The starting design was an 85-residue minibinder set against a HEPN AbiU2-like domain-containing protein from Shewanella.

Target sequence: MEQFESEFNRARNIFFEVKQLKLTYEQLYSDAGNWQIISEASLEFFRLVHWSFRDSMIMQLCKLTDPKVQGRGKNSHLNLTLEYLLKSDVVEKSGKYQKIIDLYENKITHLRKPLKEFRHKLGAHADYPTMMSSSIVDPLEGEIFALFDAVEEFFILMNSSVFGYCSLKSSSSSNSYRKGASDLLKILNKQRE

Starting binder: MKIKKRVRGEVEHNGKRYPAVIEVPDDSPILYLATVTVPLKNGEVAYGRNIFPKDMSLDDIIEEMIEMAKERGYPLVEIHEVEDL

Predicted starting complex, target first:
Amino acid sequence: MEQFESEFNRARNIFFEVKQLKLTYEQLYSDAGNWQIISEASLEFFRLVHWSFRDSMIMQLCKLTDPKVQGRGKNSHLNLTLEYLLKSDVVEKSGKYQKIIDLYENKITHLRKPLKEFRHKLGAHADYPTMMSSSIVDPLEGEIFALFDAVEEFFILMNSSVFGYCSLKSSSSSNSYRKGASDLLKILNKQRE
Amino acid sequence: MKIKKRVRGEVEHNGKRYPAVIEVPDDSPILYLATVTVPLKNGEVAYGRNIFPKDMSLDDIIEEMIEMAKERGYPLVEIHEVEDL
């Protein structure tokens, strides 16, 4: 239990960093008024920030949803992933185990495909089938957010199933996650006047 | 995934011609994402991308992507197909 709680909290901290990135990304790039503010202030800088935030969300969501074992044979390594957490004895004996399994196997493994494929195509030399397809396809915002939401649901279900609580603070903390770029936007907007 | 516009053509890079695809997928409520992909020889891929407001015309977005590719050493030298989707 104590080791599982430590592992769970480490994975959830990774997810909270992704949540902070997503909140700030949405403030800047999913709000037309804020996009106008930042693009007038420095278009090329905020284009760079856009890609940095987006790629970080993709990579971190991929890491959380990777198989728990990577490599082959004697070179295999355990990774702290949702699959690793899900296969703990503590979770298997929980009252919501089947619900967590269904979420992971039927939803998360499907939703991660576009992100995993994008990471693979950019992180390695293109293989012959990729060359013949003639394009690299970025995951859409909706695809990134759908996986984000499913991973959030996974942590909520696991927290309630193993520890008996739904952590509303971790998923709804307005002060920690909603501030994002708020102070920067106020400064930039004032300068437009 | 819905592509709003696609341009297929050729770029010139280091004296050689390569196929190129410029695409504008419908990405988000307020922005377009645009990409240019150039499969090179030996498994390498040149790839560029940018974001544009949705009130910008798709033709202007394609022109900006062509200019970006040119600035990076991949001038578009021929257009084969333009699809408005």
């Amino acid at each position: 239990m104590e080791q599982f709680e430590s592992e769970f909290n480490r994975a959830r901290n990774i997810f909270f960093e992704v949540k902070q990135l997503k909140l700030t990304y949405e403030q800047l790039y999913s709000d037309a008024g804020n996009w106008q503010i930042i693009s007038e202030a420095s278009l090329e800088f905020f284009r760079l920030v856009h890609w940095s935030f987006r790629d970080s969300m993709i990579m971190q969501l991929c890491k959380l949803t990777d198989p728990k074992v990577q490599g082959r044979g004697k070179n295999s390594h355990l990774n702290l992933t949702l699959e690793y957490l899900l296969k703990s004895d503590v979770v298997e004996k929980s009252g919501k185990y089947q619900k967590i399994i269904d979420l992971y196997e039927n939803k998360i493994t499907h939703l991660r495909k576009p992100l995993k494929e994008f990471r693979h195509k950019l992180g390695a030399h293109a293989d012959y089938p990729t060359m013949m397809s003639s394009s690299i396809v970025d995951p859409l915002e909706g695809e990134i957010f759908a996986l984000f939401d499913a991973v959030e649901e996974f942590f909520i279900l696991m927290n309630s199933s193993v520890f008996g609580y739904c952590s509303l603070k971790s998923s709804s903390s307005s002060n920690s996650y909603r501030k994002g770029a708020s102070d920067l936007l106020k400064i930039l907007n004032k300068q437009r006047e | 995934m819905k592509i709003k516009k696609r341009v297929r053509g050729e770029v010139e890079h280091n004296g050689k011609r390569y196929p190129a695809v410029i695409e504008v997928p419908d990405d988000s409520p307020i922005l377009y994402l645009a990409t240019v992909t150039v499969p090179l020889k030996n498994g390498e891929v040149a790839y560029g991308r940018n974001i544009f407001p949705k009130d910008m015309s798709l033709d202007d977005i394609i022109e900006e992507m062509i200019e970006m590719a040119k600035e990076r050493g991949y001038p578009l030298v021929e257009i084969h197909e333009v699809e408005d989707l």

The binder lay across a helical surface and a neighbouring loop. Its Ile30, Leu31 and Ile51 gathered around the target's Tyr29 and Trp35, with Ile51 also reaching Arg47, His50 and Trp51. Binder Leu33 and Arg49 rested on the target's Trp51, and salt bridges joined binder Asp27 to Arg54 and binder Arg49 to Asp55 and Asp138. Binder Thr37, Val45 and Tyr47 lined the target loop around Ile136. All structures and binding effects described here were computed, not measured.

The first mutant had lysine in place of Ile51, and the predicted effect on binding was a large reduction. Isoleucine had nestled among the target's Tyr29, Trp35, Arg47, His50 and Trp51, whereas the mutant could not be placed reliably. A positive charge was probably costly to bury among aromatic rings and beside an arginine.

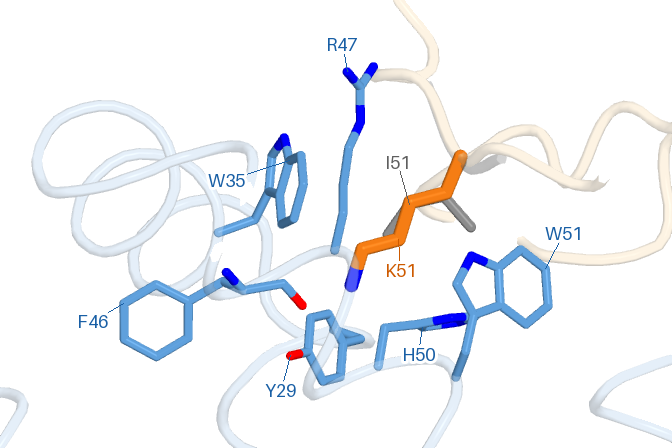
Lysine in place of Ile51, overlaid on the earlier pose near target Tyr29, Trp35 and Trp51, with the old side chain gray, the new one orange and target residues blue. These views use one predicted model apiece and draw its polar contacts as dashes; only those that persist from model to model count as bonds in the text.

With lysine in place of Ile30 and asparagine in place of Arg49, predicted binding weakened sharply. Ile30 had covered the target's Tyr29 through Ala32 and Trp35, while Arg49 had paired with two aspartates. No dependable pose emerged. Losing either the nonpolar cover or the charge pairing could have been responsible.

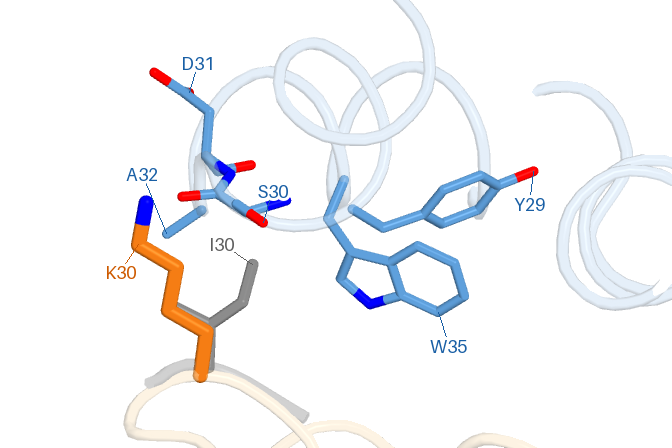
Lysine in place of Ile30, overlaid on the earlier pose beside target Tyr29, Ser30, Asp31, Ala32 and Trp35.

The mutant with tyrosine in place of Leu31 was expected to bind far more weakly than the current lead, still the starting design. Leucine had fitted against the target's Tyr29 and Trp35. With tyrosine the binding arrangement became uncertain, suggesting little room for a larger, hydroxyl-bearing ring.

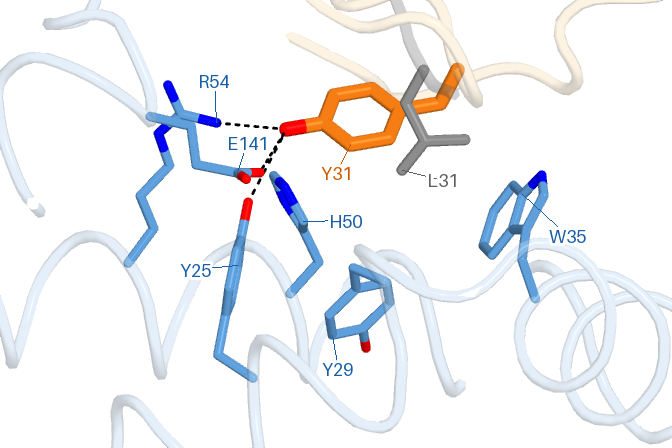
Tyrosine in place of Leu31, with target Tyr29, Trp35 and His50.

Introduced together, aspartate in place of Glu23 and leucine in place of Phe52 lowered the predicted affinity. Glu23 had only grazed the target's Ser135; aspartate hydrogen-bonded to it and touched Val137. Position 52 stayed at the fringe of the target's Arg47, against which binder Asn50 stopped packing. These contacts did not clearly explain the decline.

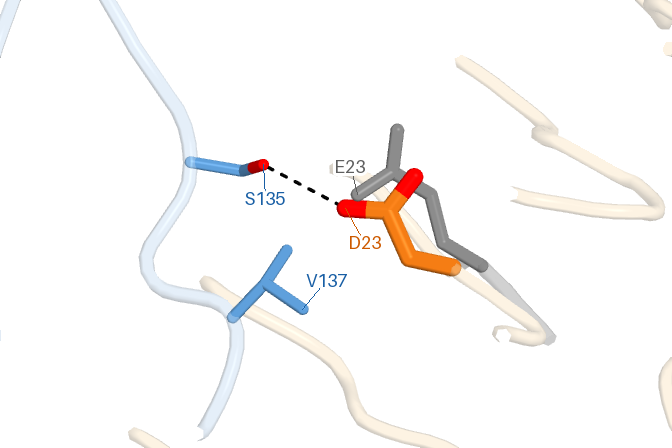
Aspartate in place of Glu23, with target Ser135 and Val137.

For histidine in place of Ile30 with tryptophan in place of Arg49, the prediction was a steep decline. No credible pose remained. Histidine was more polar than the isoleucine beside the target's Trp35, and tryptophan could not replace arginine's salt bridges to Asp55 and Asp138. Again, the two effects could not be separated.

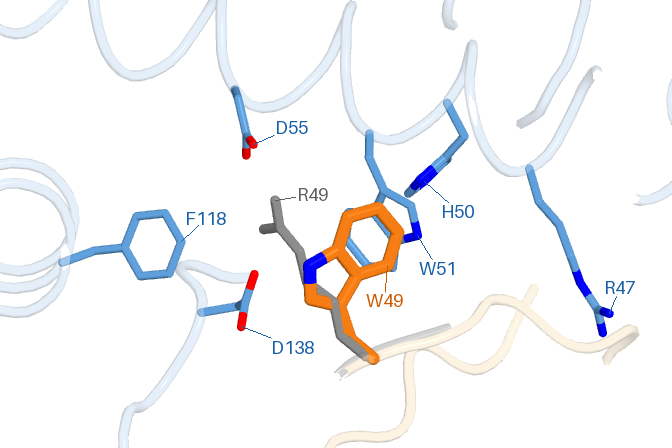
Tryptophan in place of Arg49, overlaid on the earlier pose near target Trp51, Asp55 and Asp138.

The computed effect of glutamate in place of Asp27 and isoleucine in place of Leu33 was a large loss of binding. Asp27 had engaged the target's Arg54 and Glu141 backbone, and Leu33 its Trp51 and Asp138. Both mutations preserved chemical character, yet the complex could not be modelled with confidence, so side-chain length or branching may have mattered.

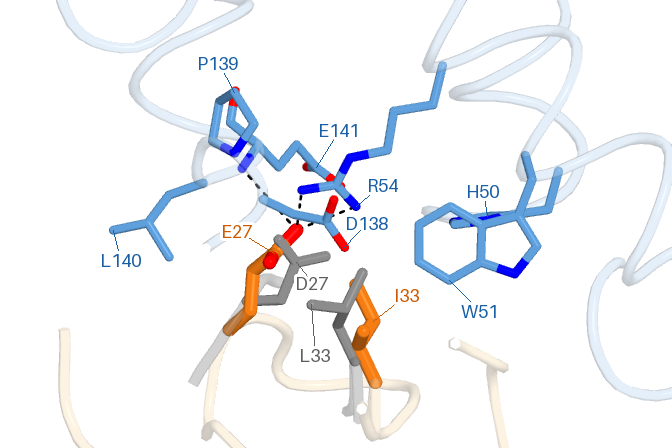
Glutamate in place of Asp27 and isoleucine in place of Leu33, with target Trp51, Arg54, Asp138 and Glu141.

With glutamine in place of Asp27 and leucine in place of Tyr47, modelled binding weakened. Glutamine gave up the salt bridge to the target's Arg54 but hydrogen-bonded to the backbone of Asp138 and Pro139. Leucine lacked tyrosine's hydrogen bond to the target's Asp138 and scarcely reached Ile136. The new bonds apparently did not repay those losses.

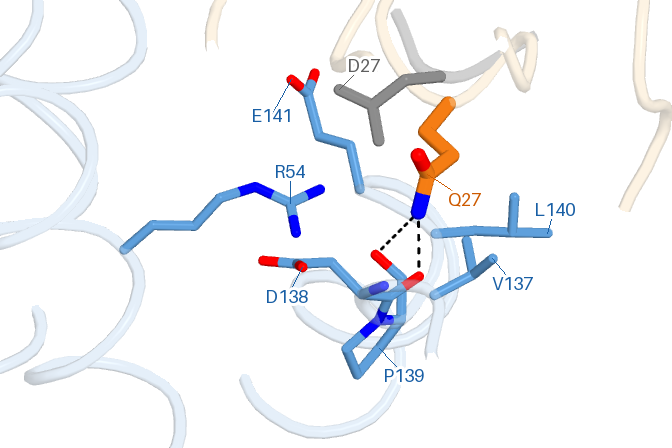
Glutamine in place of Asp27, with target Arg54 and the stretch from Val137 to Glu141.

The mutant with valine in place of Asp27 was predicted to bind about as well as the current lead, and was not kept. The salt bridge to the target's Arg54 vanished, as did binder Tyr47's hydrogen bond to Asp138. However, valine lay against the target's Pro139 and Leu140 and made a backbone hydrogen bond with Glu141. Added packing, and relief from like charge near Glu141, plausibly balanced the cost.

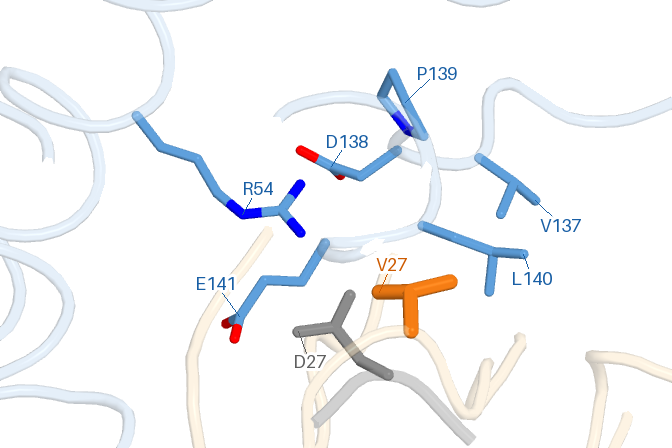
Valine in place of Asp27, with target Arg54, Pro139, Leu140 and Glu141.

Valine in place of Ile30, introduced with phenylalanine in place of Leu85, improved the predicted affinity, and this mutant became the current lead. Valine retained the target's Ser30, Asp31 and Ala32 but withdrew from Tyr29 and Trp35. Neither residue at position 85 touched the target consistently. Binder Thr37 gained a hydrogen bond to the target's Ile136 backbone, and binder Pro19 and Val21 met Met132 and Ser135. The binder may have settled better along that loop, though neither mutation could be credited alone.

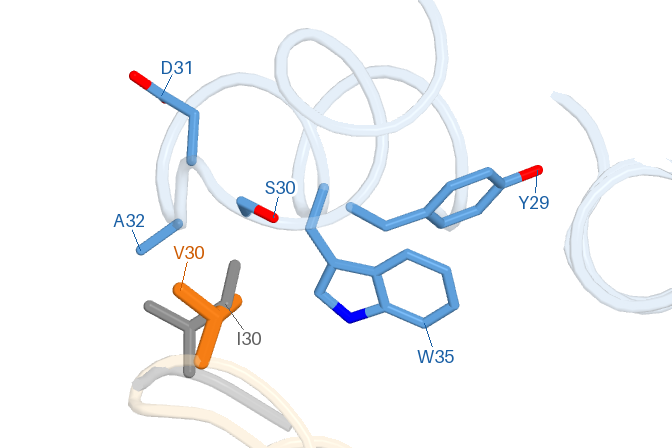
Valine in place of Ile30, with target Tyr29, Ser30, Asp31, Ala32 and Trp35.

For serine in place of Asp27 with tyrosine in place of Leu33, the forecast was a severe drop from the current lead. Serine lost the bonds to the target's Arg54 and Glu141, touching only Leu140. Tyrosine stayed on the target's Trp51 and added hydrogen bonds to Tyr25, His50 and Arg54, but binder Thr37 lost its hold on Ser135 and Ile136. The bulkier ring may have pried the binder off that loop.

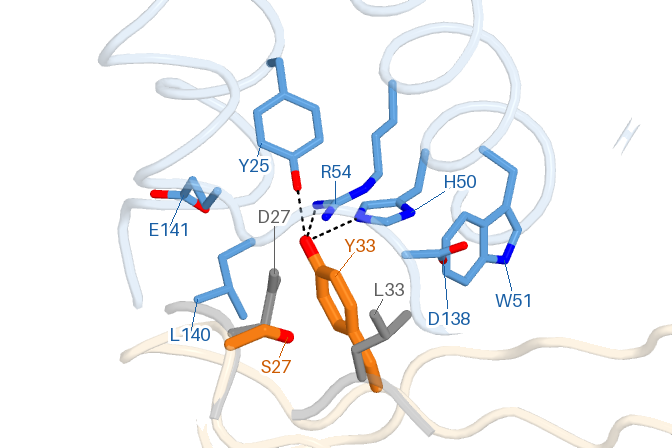
Tyrosine in place of Leu33 and serine in place of Asp27, with target Tyr25, His50, Trp51 and Arg54.

The predicted effect of isoleucine in place of Val45 and serine in place of Pro53 was an improvement, and both were carried forward. In the current lead, valine had touched only the target's Met131; the larger isoleucine reached Ile136 too. Serine hydrogen-bonded to the target's Trp35, which proline had merely brushed, and binder Glu64 gained a salt bridge to Arg47. Either mutation could have helped.

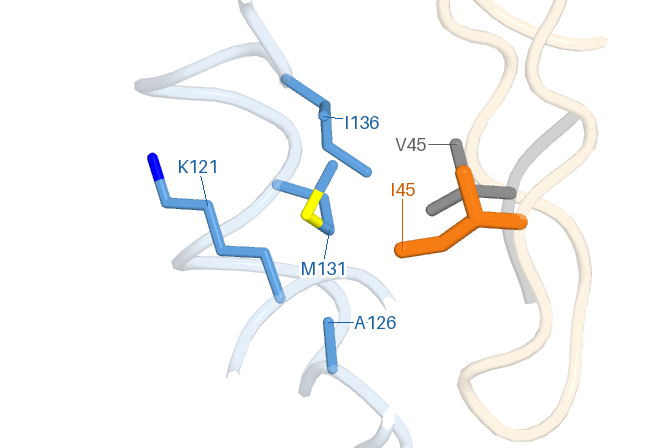
Isoleucine in place of Val45, with target Met131 and Ile136.

With leucine in place of Ile51, computed binding fell a long way. Leucine kept the target's Trp35, Arg47 and His50 but lost Tyr29 and Trp51, and binder Glu64's salt bridge disappeared. Since the two residues are isomers, this pocket seemed to demand a particular shape as well as hydrophobicity.

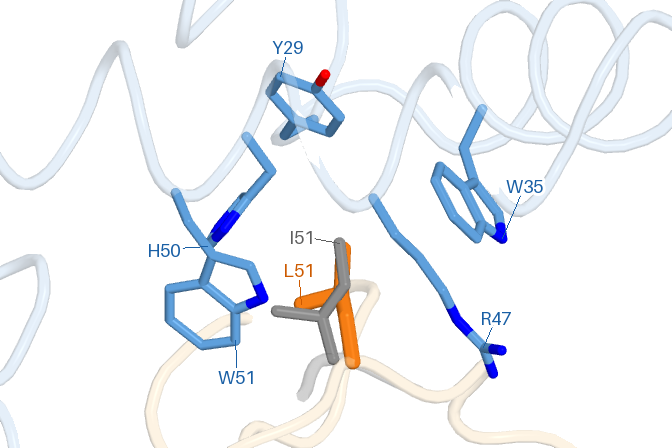
Leucine in place of Ile51, with target Tyr29, Trp35, Arg47, His50 and Trp51.

The mutant with tyrosine in place of Pro25 was expected to bind more strongly, and it became the current lead. Both residues lay on the target's Val137 and Leu140, and binder Glu64's salt bridge was lost, so the contacts offered no clear explanation. Perhaps the broad ring covered this nonpolar patch more fully.

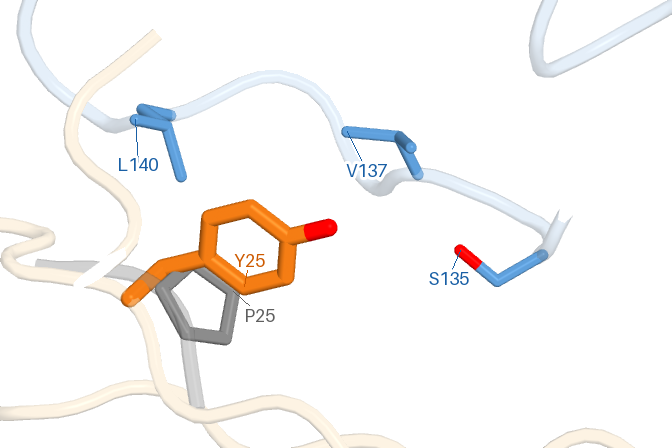
Tyrosine in place of Pro25, with target Ser135, Val137 and Leu140.

Introduced into the binder, arginine in place of Ser28 compromised the predicted affinity. Like serine, it touched the target's Glu141. It added hydrogen bonds to the target's Tyr25 and His50 but brought positive charge close to Arg54. The pose shifted, binder Asp27 lost its salt bridge, and binder Tyr25 left Val137 and Leu140. Repulsion and bulk were plausible causes.

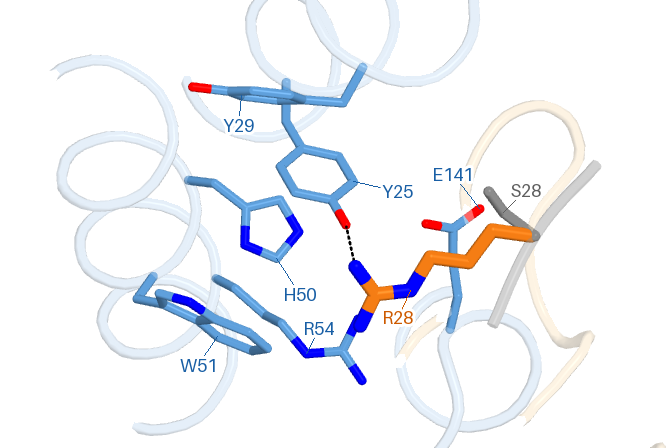
Arginine in place of Ser28, with target Tyr25, His50, Arg54 and Glu141.

For glutamine in place of Phe52, the prediction was a decline from the current lead. Both residues only skimmed the target's Arg47. Binder Glu64 regained its salt bridge, while binder Tyr47 lost contact with the target's Leu122. The direct contacts explained little; phenylalanine may have supported the binder's own fold.

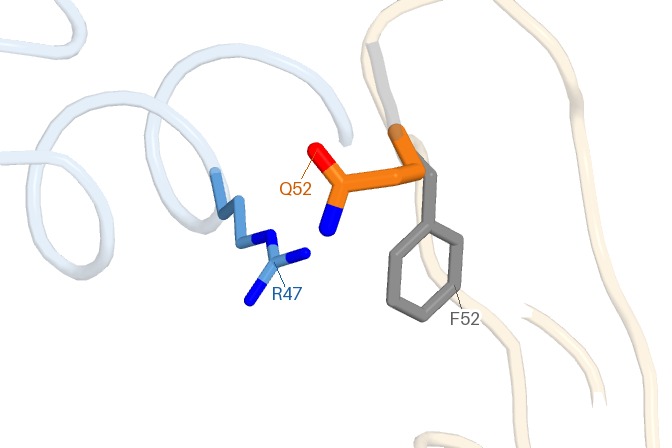
Glutamine in place of Phe52, beside target Arg47.

The best design overall carried Tyr25, Val30, Ile45, Ser53 and Phe85. It was predicted to bind far better than the starting design, with a confidently modelled interface.

Its sequence: MKIKKRVRGEVEHNGKRYPAVIEVYDDSPVLYLATVTVPLKNGEIAYGRNIFSKDMSLDDIIEEMIEMAKERGYPLVEIHEVEDF

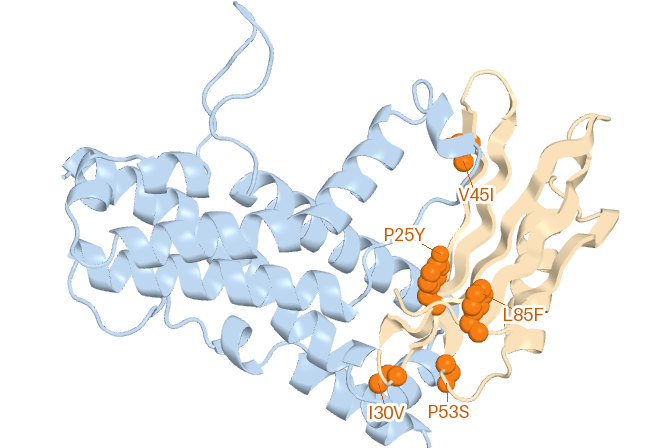
The whole final complex, with the target pale blue, the binder pale orange and side chains that differ from the start as orange spheres.

The predictions favored a close aliphatic fit against the target's aromatic cluster around Tyr29, Trp35 and Trp51: isoleucine at binder position 51, leucine at 31 and, on evidence from paired mutations, valine at 30 and leucine at 33. Along the target's loop and adjoining Met131, they favored tyrosine at binder position 25 and, less certainly, isoleucine at 45. The best design also retained binder Thr37 against that loop, and Tyr47 and Arg49 as partners for the target's Asp138, although none was changed alone. Binder position 27 accepted either aspartate or valine.

The predictions argued against lysine or leucine at binder position 51, tyrosine at 31, arginine at 28 near the target's Arg54, and replacing Phe52 despite its scant contact. Extra hydrogen bonds did not rescue mutants that loosened the existing packing.